The target was an HPt (histidine phosphotransfer) domain-containing protein from Devosiaceae, possibly represented here by just one of its domains. The binding site comprised two target loops, Ala55 to Ser57 and Gly94 to Arg98, and nearby helical residues including Leu54, Phe58, Asp59, Leu61, Leu91, Met99 and Val102.

Target sequence: MAVEPQVQLSQPSPQRPIDRVHLARQCLGDAHLEEEILRLFDTTIATYFDRLKLAESFDDLAANLHAIKGASVGVGAVSVAALARSMEAELRAGRPLRMEQVHDLGMAVEEVRGFIARFLAEAEG

The binder was a nanobody, a single antibody domain with three recognition loops, CDR1, CDR2 and CDR3.

Starting sequence: EVQLVESGGGLVQAGGSLRLSCVASGITNSNFMMAWYRQPPGNERDWVATIMGGKPYNADSVKGRFTVSRDNAKNTLYLQMNSLEPEDTATYYCWDQKTMIWGQGTLVTVSS

Folding the sequences together gives this model.
Amino acid sequence: MAVEPQVQLSQPSPQRPIDRVHLARQCLGDAHLEEEILRLFDTTIATYFDRLKLAESFDDLAANLHAIKGASVGVGAVSVAALARSMEAELRAGRPLRMEQVHDLGMAVEEVRGFIARFLAEAEG
Amino acid sequence: EVQLVESGGGLVQAGGSLRLSCVASGITNSNFMMAWYRQPPGNERDWVATIMGGKPYNADSVKGRFTVSRDNAKNTLYLQMNSLEPEDTATYYCWDQKTMIWGQGTLVTVSS
Repeated sequence: MAVEPQVQLSQPSPQRPIDRVHLARQCLGDAHLEEEILRLFDTTIATYFDRLKLAESFDDLAANLHAIKGASVGVGAVSVAALARSMEAELRAGRPLRMEQVHDLGMAVEEVRGFIARFLAEAEG
Repeated sequence: EVQLVESGGGLVQAGGSLRLSCVASGITNSNFMMAWYRQPPGNERDWVATIMGGKPYNADSVKGRFTVSRDNAKNTLYLQMNSLEPEDTATYYCWDQKTMIWGQGTLVTVSS
């Protein structure tokens, strides 16, 4: 009988739209509270992203990025938070946002919103 | 419909000066953020300077030599370039953050 060595495969799972462990900790395991926070985040993130696209000044752009970052950290939307942080840093240095950055942020927001929609639909069923 | 048209480029000797203009049309009633970029031959487009909220920002490589300004009445962005060096040779582009539109560019050649 041969003993197989344990295969060490890197199993990256860093790309979850929302860190569920983080969210559960903030909600003390209360599933209804998790649902309500995600519902609020869905509305909030859509509002701030729309305002970002319509911003007419640096102050508006920076304020919306800051809000996106803070809300995303709060619910564990790590990818959205990271993109917003990077974009905020560009603005603080006086550099305009690139089209690719805004597009990438939008894709990340839609990915999280899709996850939330499925999560809430399953919770209702 | 937003259009950005750059002008003022040309050939200048090292140590010389040029003033670039970017006329923006179709942008109304906004306090927009605008910037200058440049693309040296064979290289990628690099940020040069931004004006937002009346405050100028400059890349380290041009700080003290270039001055960005804006005339809101004429919807015109300016770049005053002094003490030009051969490495400043590039096509200079205007950028509008609100619409994310580039101008066509104006070529600056600085001879040694």

Both chains were numbered sequentially, without an antibody numbering scheme. All structures and binding outcomes were computed, and none was measured. A script chose mutations in the nanobody, and each variant was compared with the parent sequence, meaning the best design up to that point.

At the outset, the nanobody's Ala35, Tyr37, Trp95 and Gln97 surrounded target Pro96, while its Met33 and Met52 lay against target Phe58. Nanobody Thr50 and Gln97 formed hydrogen bonds to the target backbone at Gly94 and Leu97, respectively, and nanobody Lys98 made a salt bridge with target Glu56.

The first variant combined Ser30Gly and Asn31Leu in CDR1, and was less likely to bind, by the model. Neither original residue had held a steady contact with the target, yet the variant could not be placed with confidence. A flexible glycine or an exposed leucine may have unsettled the loop, although the contacts offered no explanation.

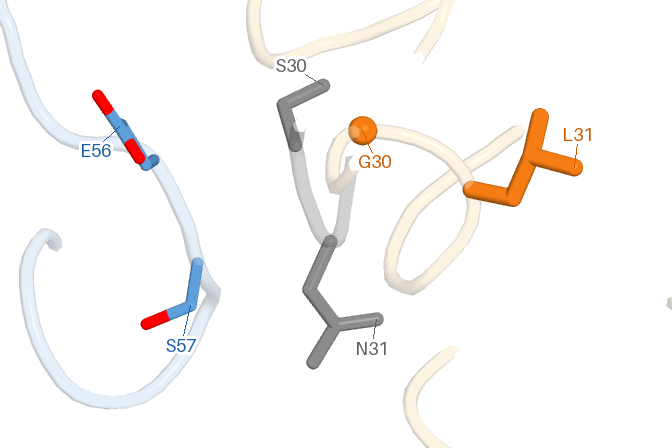
Ser30Gly and Asn31Leu near target Glu56 and Ser57, with old side chains in gray, new ones in orange and target residues in blue. Dashes in these pictures mark polar contacts in a single prediction; the text goes by what most predictions agree on, which may be fewer bonds.

With Tyr57Arg in CDR2 and Gln97Gly in CDR3, predicted affinity fell. The tyrosine had rested on target Ala93 and Gly94, and the glutamine had packed against target Pro96 and Leu97 while bonding to the latter's backbone. No reliable pose emerged. Losing either the flat ring or the glutamine side chain could have loosened the hold on this loop.

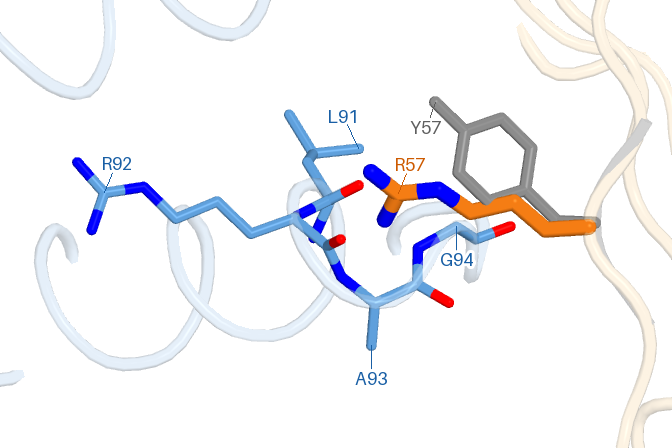
Tyr57Arg, with the variant laid onto the earlier design's pose, beside target Leu91, Arg92, Ala93 and Gly94.

Trp95Ile, in CDR3, made the modelled interaction much weaker. The tryptophan had packed on target Pro96, and with isoleucine the model found no convincing arrangement of the complex. Proline rings stack well against aromatic faces, so a smaller, branched side chain was probably a poor substitute despite being hydrophobic.

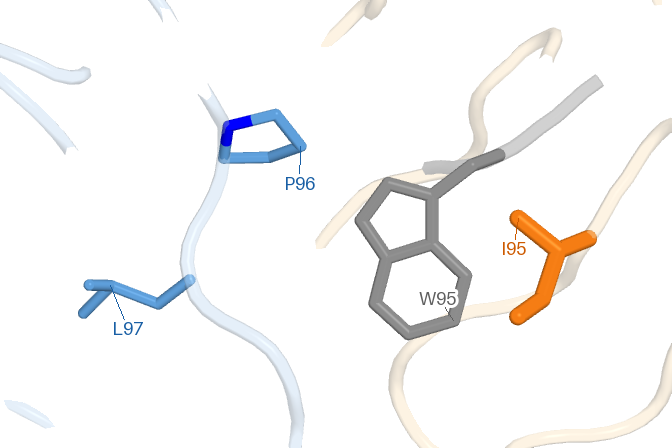
Trp95Ile beside target Pro96 and Leu97.

The CDR1 mutation Phe32Val left predicted affinity essentially unchanged. Phenylalanine had only grazed target Glu56, and valine did no more than graze Glu56 and Ser57. Neither nonpolar side chain seemed to offer much to this polar patch, and the starting sequence remained the parent.

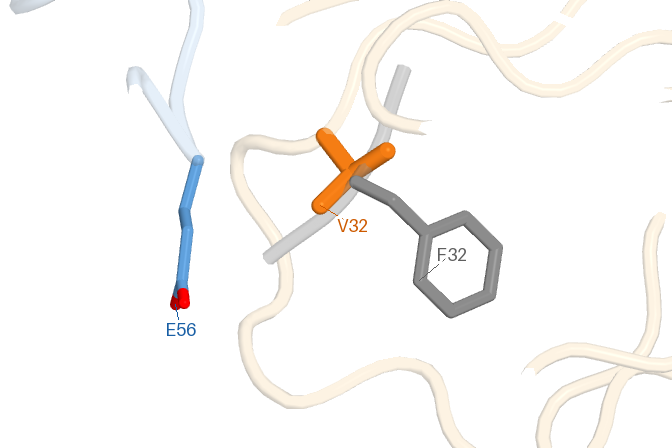
Phe32Val beside target Glu56.

When Phe32Arg was paired with Met100Phe in CDR3, predicted affinity rose, and the variant became the parent sequence. Nanobody Met100 had packed on target Met99 and Val102, whereas the phenylalanine lay against Arg98 and Met99. The new arginine brought a complementary charge near target Glu56, though it scarcely touched that residue in this model. Nanobody Asn29 and the backbone of Met33 gained hydrogen bonds to Glu56, while nanobody Ala35 and Gln97 lost their packing on target Pro96. The benefit could not be assigned to either mutation alone.

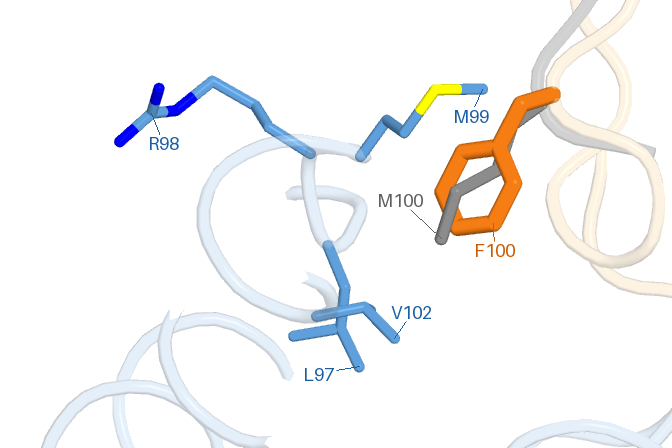
Met100Phe among target Leu97, Arg98, Met99 and Val102.

Phe100Tyr made no appreciable difference to the modelled interaction and was not kept. The tyrosine still packed on target Met99, although the contact with Arg98 disappeared, as did the packing of nanobody Asn29 on target Glu56. The position apparently tolerated a hydroxyl on its ring without profiting from it.

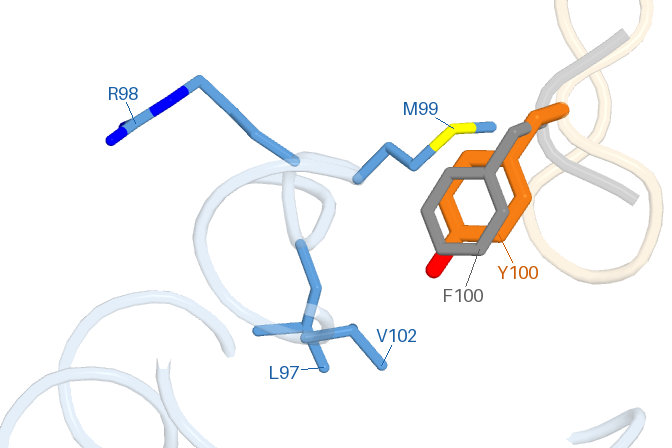
Phe100Tyr among target Leu97, Arg98, Met99 and Val102.

A variant carrying Lys98His in CDR3 was about as likely to bind as its parent, by the model. Histidine gave up the salt bridge to target Glu56, but bonded to the backbone of Ala55 and packed along Ala55, Glu56, Ser57 and Leu61. Elsewhere, nanobody Thr50 and Gln97 gained packing on target Gly94 and Pro96, while Asn29 and Met33 lost their hydrogen bonds to target Glu56. Gains and losses seemed to cancel, and the lysine stayed.

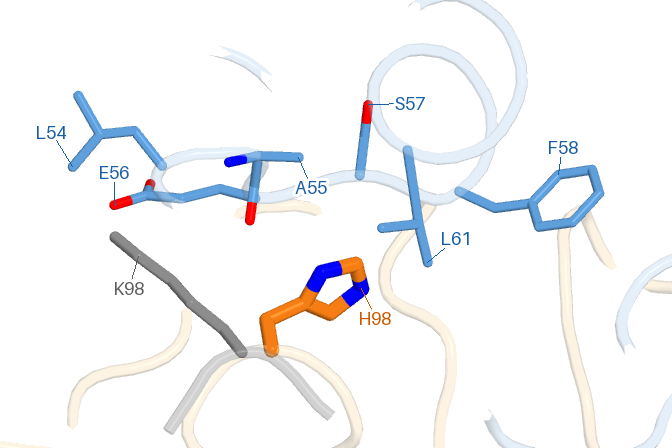
Lys98His beside target Leu54, Ala55, Glu56, Ser57, Phe58 and Leu61.

Gly54Asp and Lys55Asn together strengthened the modelled interaction, and both were carried forward. These CDR2 positions had no steady contact with the target before or after mutation, and the only gain was packing of nanobody Met52 on target Leu91. An altered loop shape or a more negative charge might have helped, but the contacts did not establish a cause.

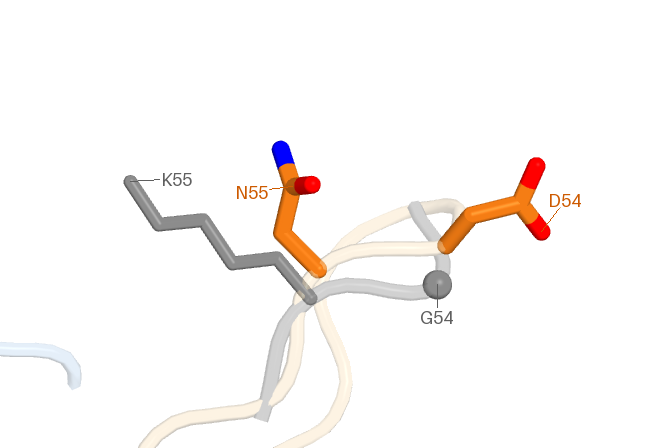
Gly54Asp and Lys55Asn, with no target residue close enough to be drawn.

Predicted affinity fell when Arg32Lys was combined with Met52Ala in CDR2. In the current parent, nanobody Arg32 had settled into a salt bridge with target Glu56. Lysine kept the charge but hardly reached the glutamate, and the backbone hydrogen bond from nanobody Met33 to that residue also vanished. Alanine retained the contact with target Phe58 but lost those that methionine had made with Leu91 and Gly94. Either change could have been responsible.

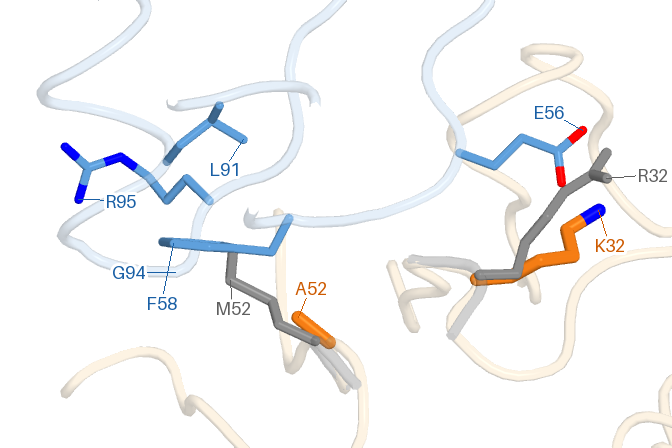
Met52Ala and Arg32Lys with target Glu56, Phe58, Leu91, Gly94 and Arg95.

The pair Lys98Ser and Phe100Tyr gave a weaker modelled interaction. Serine still touched target Glu56 but lacked the lysine's salt bridge and its reach to Leu54. Tyrosine kept only Met99 of the target residues that phenylalanine had covered, and nanobody Arg32 and Met52 also lost some packing. Because Phe100Tyr had been neutral in an earlier parent, serine was the likelier cause. Unlike histidine, it supplied no new contacts in exchange for the salt bridge.

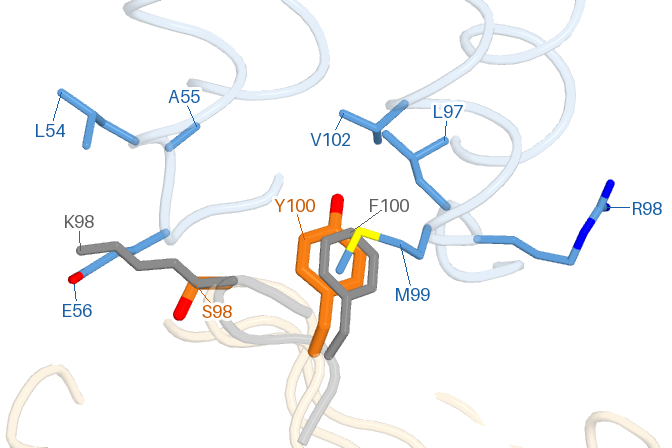
Phe100Tyr and Lys98Ser with target Leu54, Ala55, Glu56, Leu97, Arg98, Met99 and Val102.

Met33Asn in CDR1, together with Met52Val, made the nanobody far less likely to bind, by the model. Between them, the two methionines had covered target Phe58, Leu91, Gly94 and Pro96, and the backbone of Met33 had bonded to target Glu56. The variant had no dependable pose. A short, polar asparagine was plausibly ill suited to this largely nonpolar surface, although the branched valine may also have contributed.

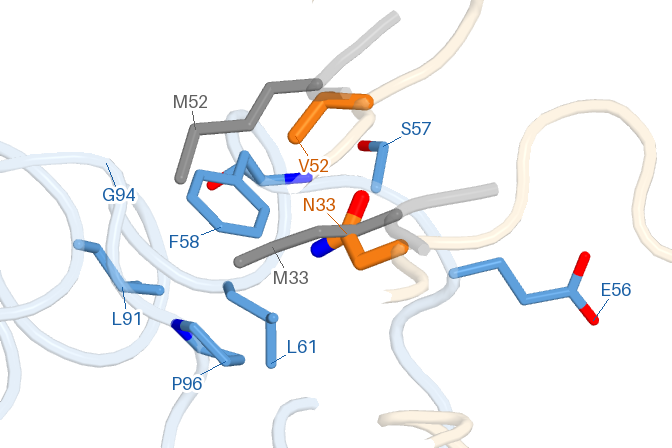
Met33Asn and Met52Val with target Glu56, Ser57, Phe58, Leu61, Leu91, Gly94 and Pro96.

With Met52Ser alone, predicted affinity rose, giving a new parent sequence. Serine relinquished the methionine's contacts with target Leu91 and Gly94, but still packed on Phe58 and added a hydrogen bond to its backbone. Nanobody Met33 and Tyr57 also came to rest against that phenylalanine. A small side chain apparently let its neighbors close in, while the hydroxyl offered a bond that the alanine and valine side chains could not.

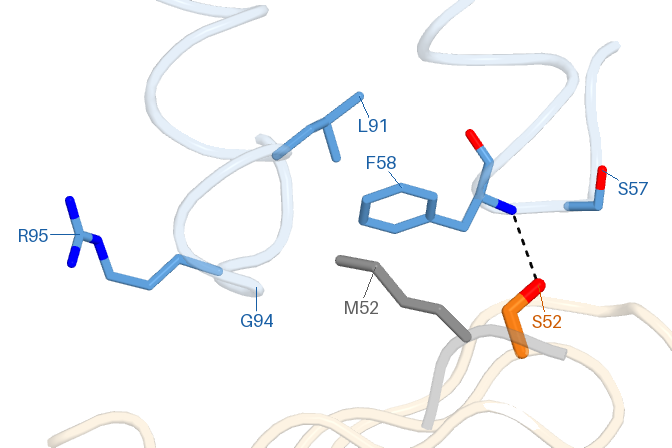
Met52Ser beside target Ser57, Phe58, Leu91, Gly94 and Arg95.

The modelled interaction held level with Ser30Glu in CDR1 and Asn58Tyr in CDR2. Neither nanobody position engaged the target steadily in either form, which was consistent with the lack of effect. The parent was retained.

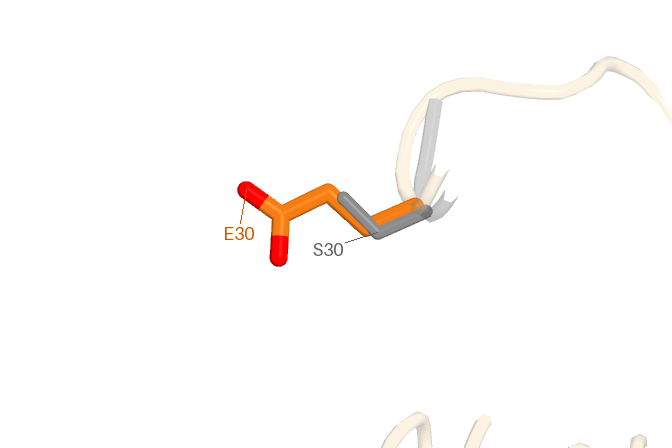
Ser30Glu, with no target residue near enough to be shown.

Ser30Glu was then combined with Ala35Val in CDR1 and Pro56Leu in CDR2, and the modelled interaction became stronger. All three mutations entered the parent sequence. Alanine had by now only brushed target Pro96, whereas the larger valine packed against it. Nanobody positions 30 and 56 made no steady contact, but the neighboring Asn55 now packed on target Phe58 and formed a hydrogen bond with Asp59. Valine may have filled a gap, and removing the proline may have let CDR2 shift, but neither effect was tested separately.

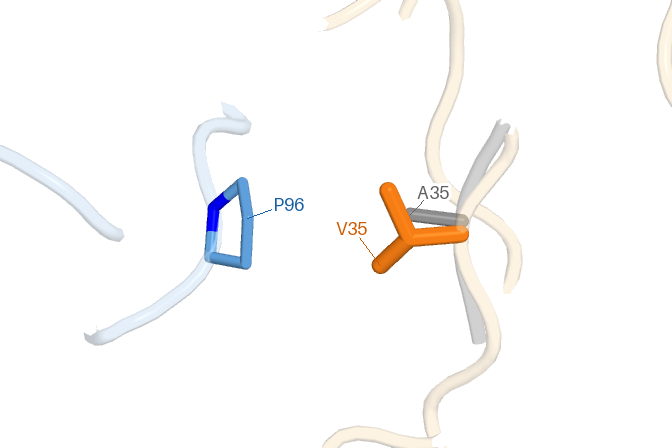
Ala35Val beside target Pro96.

Predicted affinity dropped sharply with Phe100Leu. Leucine packed on target Met99 just as phenylalanine did in this parent, so the contacts did not account for the loss. Since tyrosine had been tolerated, a broad aromatic ring may have covered the methionine, or supported CDR3, better than a branched side chain could.

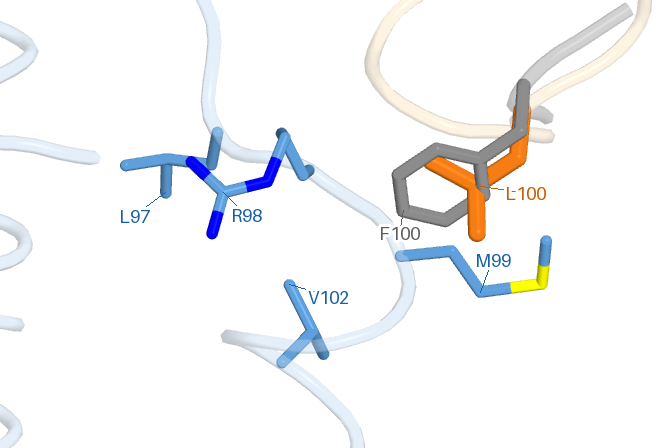
Phe100Leu among target Leu97, Arg98, Met99 and Val102.

Arg32Ile with Val35Ile produced a much weaker modelled interaction. Nanobody position 32 lost its salt bridge and all steady contact with the target, and the hydrogen bonds from Asn29 and Met33 to target Glu56 disappeared. Ile35 reached target Phe58 as well as Pro96, while nanobody Met33 shifted from target Leu91 toward Ser57 and Leu61. The added nonpolar contacts did not compensate, perhaps because Glu56 had lost its CDR1 partners or because Ile35 crowded the interface.

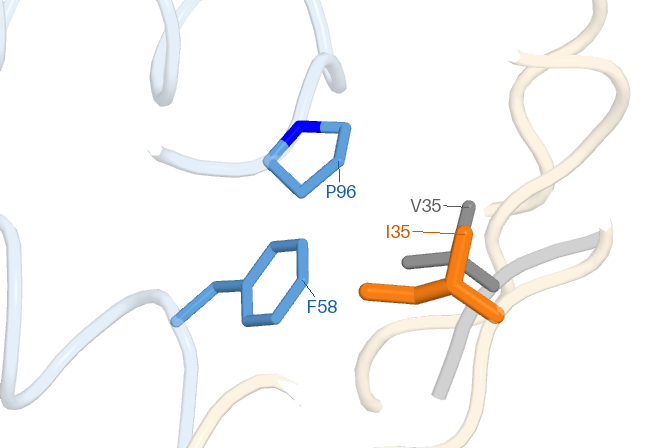
Val35Ile beside target Phe58 and Pro96.

Asn31Thr left the nanobody about equally likely to bind, by the model, and was not adopted. Both residues merely skimmed target Glu56, Ser57 and Phe58, so one small polar side chain seemed as serviceable as another at this edge.

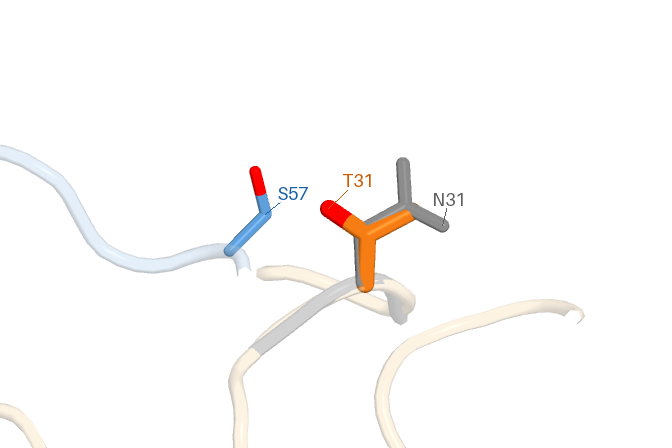
Asn31Thr beside target Ser57.

After Asn29Ser in CDR1, predicted affinity stayed about the same, and the parent again stood. Asparagine had packed on target Glu56 and formed a hydrogen bond with it, whereas the shorter serine made only glancing contact. That bond appeared dispensable, possibly because nanobody Arg32, Met33 and Lys98 also engaged the glutamate.

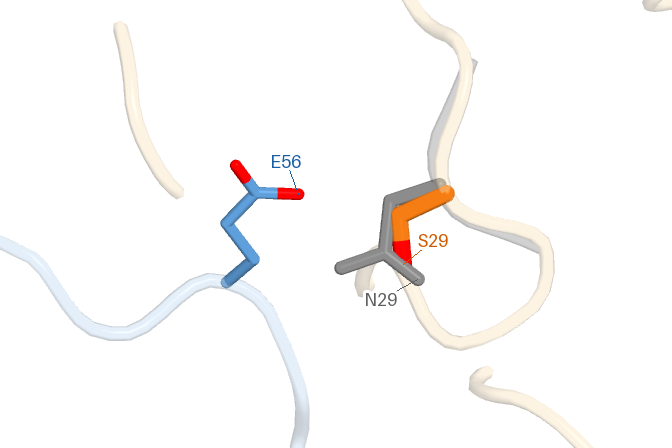
Asn29Ser beside target Glu56.

The combination of Val35Ile and Phe100Ile was far less likely to bind, by the model. The parent residues had packed on target Pro96 and Met99, respectively, and the variant could not be positioned reliably. The result agreed with the earlier loss on replacing the ring at nanobody position 100 with leucine. However, both variants containing Ile35 had fared poorly, so it too may have contributed.

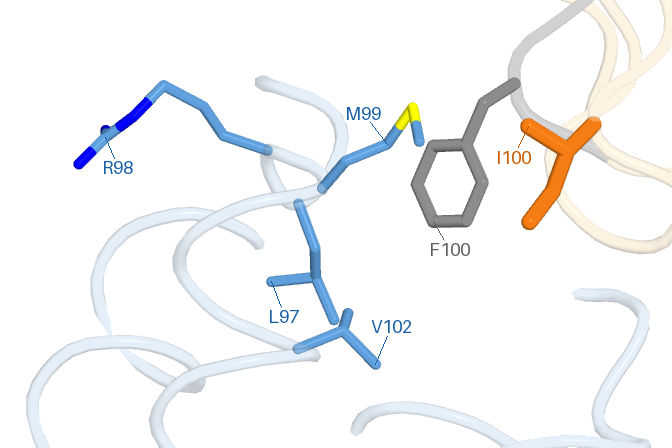
Phe100Ile among target Leu97, Arg98, Met99 and Val102.

The best design overall carried Ser30Glu, Phe32Arg, Ala35Val, Met52Ser, Gly54Asp, Lys55Asn, Pro56Leu and Met100Phe. By the model, it was far more likely to bind than the starting nanobody, and its interface was predicted with confidence.

Final sequence: EVQLVESGGGLVQAGGSLRLSCVASGITNENRMMVWYRQPPGNERDWVATISGDNLYNADSVKGRFTVSRDNAKNTLYLQMNSLEPEDTATYYCWDQKTFIWGQGTLVTVSS

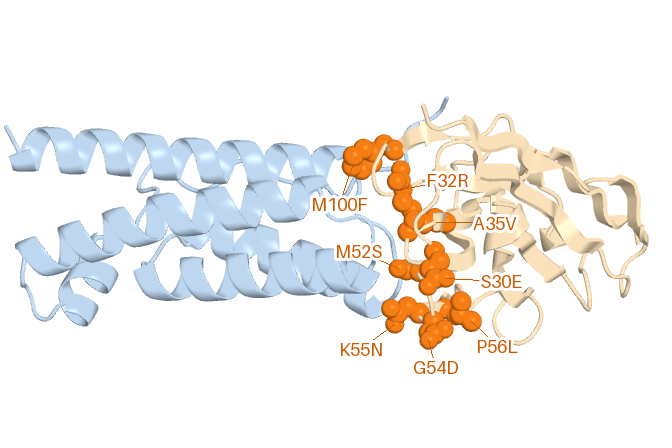
The whole final complex, with the target in pale blue, the nanobody in pale orange and side chains that differ from the start as orange spheres.

Taken together, the predictions favored a nonpolar enclosure for target Pro96, built from nanobody Trp95, Tyr37, Trp47, Met33 and Val35, with Thr50 and Gln97 bonding to the target backbone on either side. At target Glu56, they favored long, positively charged partners, nanobody Arg32 and Lys98, along with the backbone of Met33, although histidine could serve at position 98. Target Phe58 was best met by a small hydroxyl-bearing residue at nanobody position 52, flanked by Met33, Tyr57 and an Asn55 that also reached target Asp59. Over target Met99, the predictions preferred an aromatic ring at nanobody position 100.

The clearest changes to avoid were isoleucine at nanobody position 95 and leucine at position 100, each of which greatly lowered predicted affinity on its own. Evidence from paired mutations also argued, less firmly, against replacing Arg32 or Met33, shortening Lys98 to serine, enlarging Val35 to isoleucine, or giving up Tyr57 and Gln97. Nanobody positions 29 and 31 accepted other small polar residues with little change in the modelled interaction.